# Designing an antibody against swinepox virus dUTPase

How does an antibody grip a surface where small hydrophobic patches lie among lysines, arginines and exposed backbone? This site on swinepox virus deoxyuridine 5'-triphosphate nucleotidohydrolase poses that problem. All structures and effects described here come from computation, not experiment.

Target: MSLYVKCVKLSNNAIIPNRSMSGSAGYDLYSAYSYTVKPYNRILVRTDICLMIPDKCYGRISPRSGLSLNYNIDIGGGVIDSDYRGEIGIVFINNGCSDFNIKVGDRIAQIIFERVEYPIMEEVKCLEDTERGNSGFGSSGM

Starting antibody Fv: VH: QVQLVQSGAEVKKPGASVKVSCKAFGYSFLVYDIHWVRQAPGQGLEWVGWILTYDGKTNYAQKFQGRVTMTRDTSISTAYMELSRLRSDDTAVYYCAREDELSGSLDIWGQGTMVTVSS VL: DIQMTQSPSSVSASVGDRVTIACRASESIYIKLNWYQQRPGKAPQLLIYAADNLESGVPSRFSGSGSGTDFTLTINSLQPEDFATYYCQQDLKDPWTFGGGTKLEIK

HC and LC mark the antibody's heavy and light chains, each numbered sequentially. Residues without a prefix belong to the target.

1. What happens with HC E101Y and LC Y30E? HC E101 forms a salt bridge with R64 and touches G66 and L67, while LC Y30 lies against K9, I15 and I16. Predicted binding is improved, and both substitutions are kept. HC Y101 rests against R64 and hydrogen-bonds to the G66 backbone, and LC E30 pairs with K9. Either change could explain the gain.

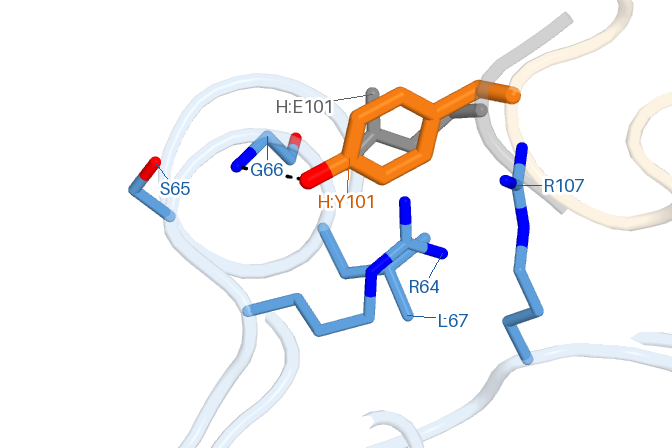
HC E101Y near R64, G66 and L67, with the old side chain gray, the new one orange and target residues blue. These views use one predicted model apiece and draw its polar contacts as dashes; a bond that most other predictions lack is treated as absent in the text.

2. How do HC L30I and HC S103T fare? HC L30 has no stable target contact, and HC S103 only grazes D106 and R107. The design ranks far worse than the best design so far. No reliable binding pose emerges; possibly branching next to the backbone disturbs one of these loops.

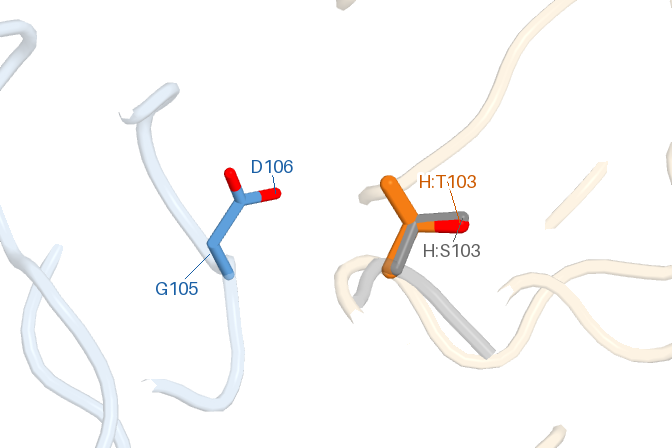
HC S103T beside G105 and D106.

3. What do HC Y101Q and HC L102E do in CDR-H3? The tyrosine contacts R64, G66 and L67, and the leucine nestles against L67, F100 and D106. This is a much poorer predicted binder, and its placement is uncertain. A carboxylate between hydrophobic residues and acidic D106 is a plausible cause, though it is not tested alone.

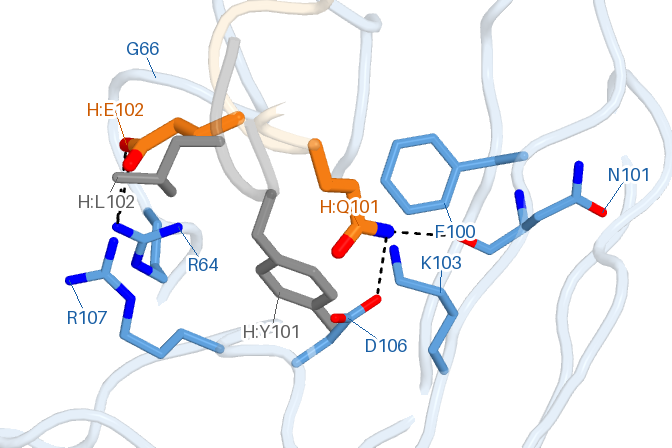
HC Y101Q and HC L102E near R64, F100 and D106, with the old binder laid onto the new pose.

4. What if HC Y101E restores the original glutamate alongside LC I31N? The tyrosine sits by R64 and G66, and LC I31 touches N13 and I15. Predicted binding is greatly reduced, leaving no dependable structure to inspect. The starting design accommodates this glutamate, so lost hydrophobic contact at LC 31 may contribute.

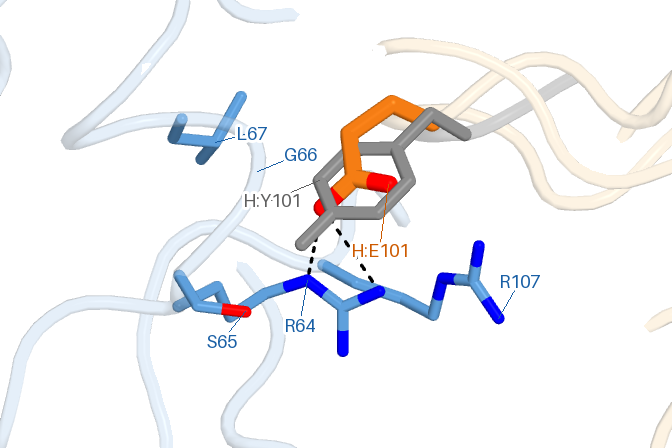
HC Y101E among R64, G66, L67 and R107.

5. How does HC Y101Q behave when paired with HC E99M? HC E99 forms a salt bridge with R107, and the tyrosine lies along R64, G66 and L67. The pair is superior by the score and is carried forward. HC M99 has no steady contact and HC Q101 retains only a backbone hydrogen bond to R64, but HC D100 now pairs with K103 and HC Y54 reaches L69. The benefit may come from the loops resettling. Glutamine's success here also points to HC L102E as the trouble in design 3.

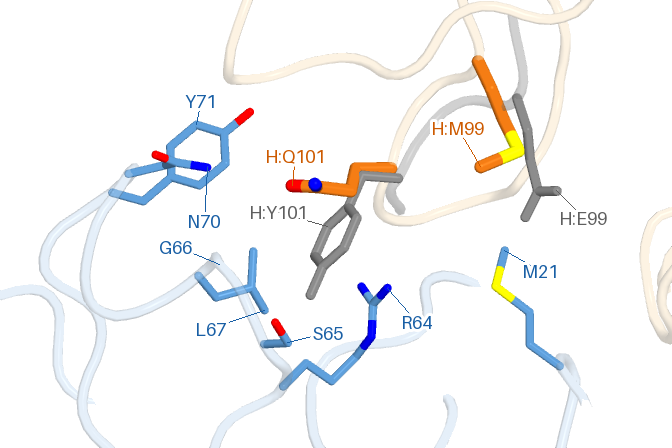
HC Y101Q and HC E99M with M21, R64, G66 and N70.

6. What follows from HC G104D with LC L92F? The glycine scarcely reaches R107, while the leucine touches N18 and makes backbone hydrogen bonds to N18, S20 and R107. Predicted binding is essentially unchanged, so design 5 stands. HC D104 forms a salt bridge with R107, and LC F92 extends to I15 and I16. Losses elsewhere, including the bridge from HC D100 to K103, may cancel these gains.

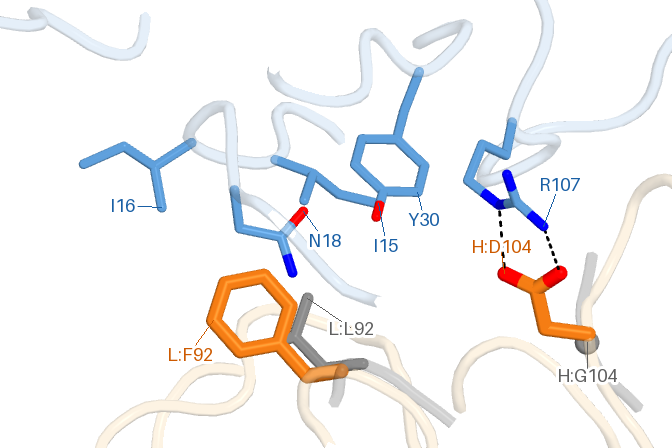
LC L92F and HC G104D near I15, I16, N18 and R107.

7. What is the effect of HC W50M and HC Y54F in CDR-H2? The tryptophan leans on M21 and the tyrosine on L69. The design probably ranks worse and is set aside. Both replacements keep their partners, so local contacts explain little, although HC D100 again loses K103.

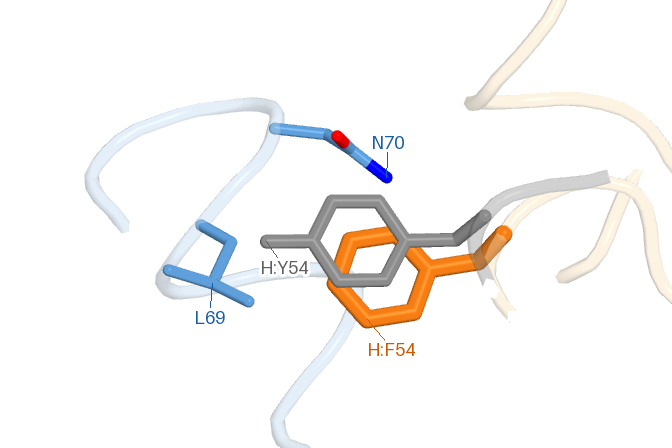
HC Y54F beside L69 and N70.

8. Where do LC E30Y and LC N53S lead? The glutamate pairs with K9 and touches I15 and I16, and the asparagine just brushes V104. This design is inferior by the score. LC Y30 keeps both isoleucine contacts, and LC S53 hardly meets K103. The salt bridges to K9 and, from HC D100, to K103 disappear, which may together account for the decline.

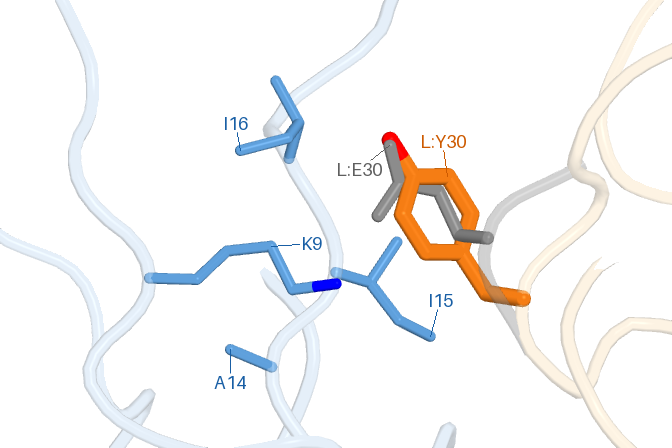
LC E30Y with K9, A14, I15 and I16.

9. What about HC V31A, LC K93G and LC W96Y together? HC V31 contacts N70 and Y71, LC K93 skims S20, and LC W96 rests on M21. The result is a poorer predicted binder. The alanine keeps only N70, the glycine remains peripheral, and the tyrosine trades M21 for a hydrogen bond to the S20 backbone. Reduced hydrophobic packing is a likely cost.

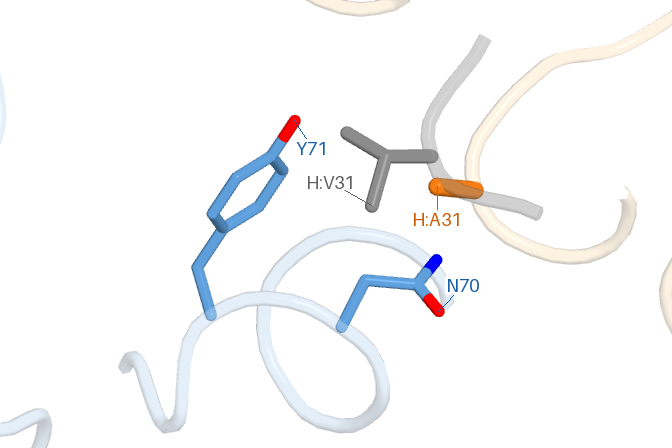
HC V31A beside N70 and Y71.

10. What does LC W96Y do alone, replacing the ring that lies against M21? Predicted binding is reduced, and design 5 remains the best design so far. The tyrosine again leaves M21 and bonds to the S20 backbone. This suggests that a broad indole against methionine is worth more here than the added polar contact.

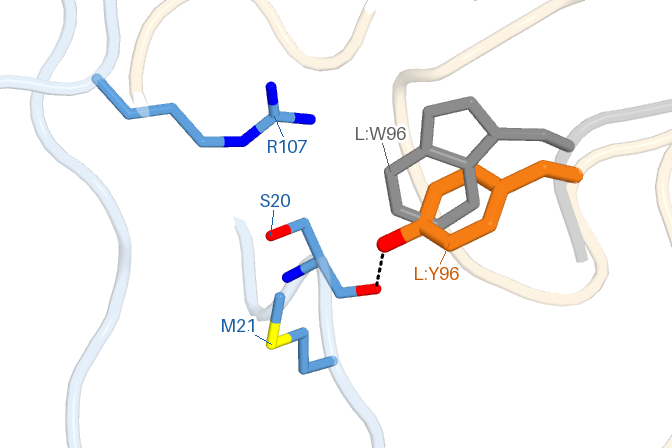
LC W96Y near S20, M21 and R107.

11. How does the interface respond to HC F29K, HC L102P and LC K93Q? HC F29 makes no lasting contact, HC L102 meets L67, F100 and D106, and LC K93 only grazes S20. The design ranks slightly better, and all three are kept. HC K29 reaches N70, while LC Q93 stays marginal. HC P102 gives up F100 but preserves the L67 and D106 contacts and the backbone bond with R107. Its nonpolar ring apparently suits this patch, but no single substitution can be credited.

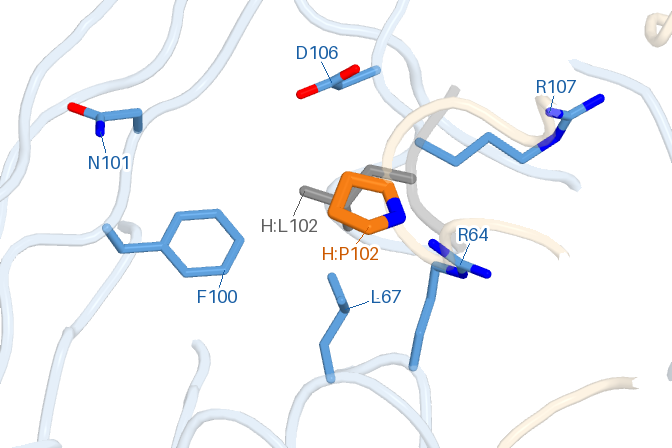
HC L102P among L67, F100, D106 and R107.

12. What happens when LC E30Y comes by itself? The glutamate currently pairs with K9 and touches I15. The two designs rank about equally, and the glutamate stays. Tyrosine loses the salt bridge but covers I15 and I16, so pairing with K9 seems dispensable in this background.

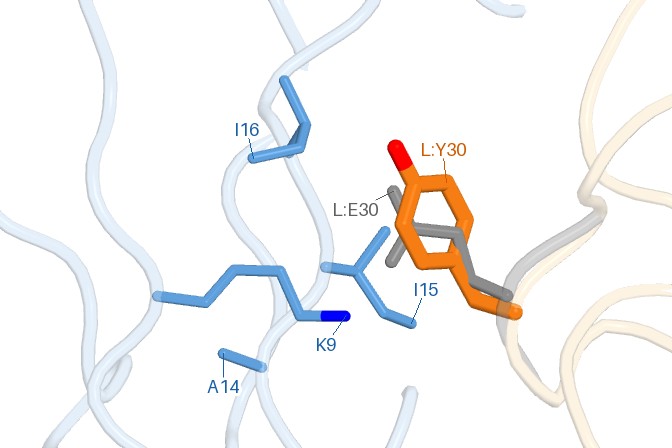
LC E30Y beside K9, I15 and I16.

13. What does HC K29Y change, given that the lysine touches N70? Predicted binding stays about level, and the lysine is retained. The tyrosine has no stable target contact, but HC L30 and HC V31 engage N70, perhaps compensating.

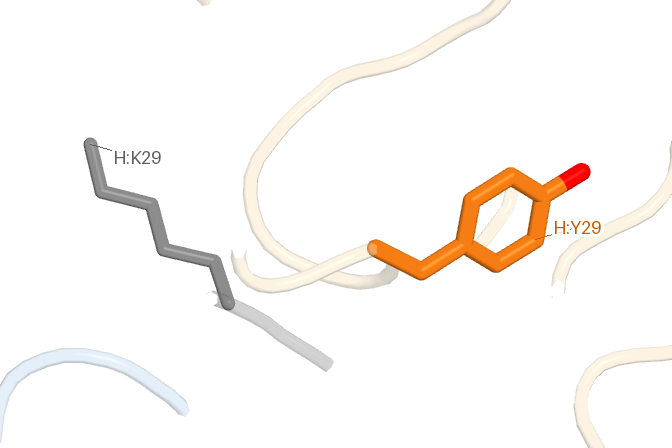
HC K29Y, with the old binder laid onto the new pose and no target residue near enough to draw.

14. How does LC L92F fare on its own? The leucine touches N18, and its backbone bonds to N18, S20 and R107. This is a better predicted binder, and the substitution is adopted. The ring spans I15, N18 and the target's Y30, the backbone bonds to N18 and R107 survive, and HC D100 regains K103. Phenylalanine probably fills this surface more fully. HC G104D may have masked that benefit in design 6, although the background also differs.

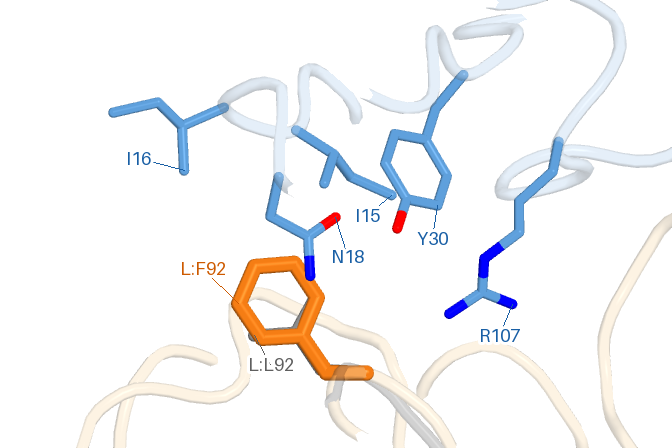
LC L92F with target residues I15, I16, N18, Y30 and R107.

Design 14 is the best overall and ranks far better than the start, with a confidently predicted interface. It carries HC F29K, HC E99M, HC E101Q, HC L102P, LC Y30E, LC L92F and LC K93Q.

Final design: VH: QVQLVQSGAEVKKPGASVKVSCKAFGYSKLVYDIHWVRQAPGQGLEWVGWILTYDGKTNYAQKFQGRVTMTRDTSISTAYMELSRLRSDDTAVYYCARMDQPSGSLDIWGQGTMVTVSS VL: DIQMTQSPSSVSASVGDRVTIACRASESIEIKLNWYQQRPGKAPQLLIYAADNLESGVPSRFSGSGSGTDFTLTINSLQPEDFATYYCQQDFQDPWTFGGGTKLEIK

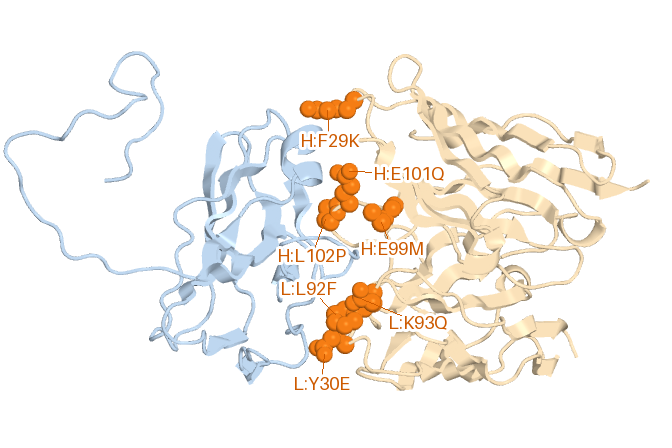
The whole final complex, with the target pale blue, the binder pale orange and side chains that differ from the start as orange spheres.

What does this target want from a binder? The predictions most clearly favor large aromatic side chains in CDR-L3: phenylalanine at LC 92 against I15, N18 and the target's Y30, and tryptophan at LC 96 against M21. Evidence from combined substitutions favors a neutral residue at HC 101 near R64 and G66, and nonpolar proline or leucine at HC 102, touching L67 with its backbone bonded to R107. In the final model, HC W50 and HC M99 also contact M21, and HC V31 and HC Y54 cover L69.

Salt bridges appear more negotiable: those to K9 and K103 are present at the end, while the original ones to R64 and R107 are gone. The predictions disfavor tyrosine at LC 96 and, less certainly, an acid at HC 102, asparagine at LC 31, and the seemingly conservative HC L30I and HC S103T, which are costly as a pair.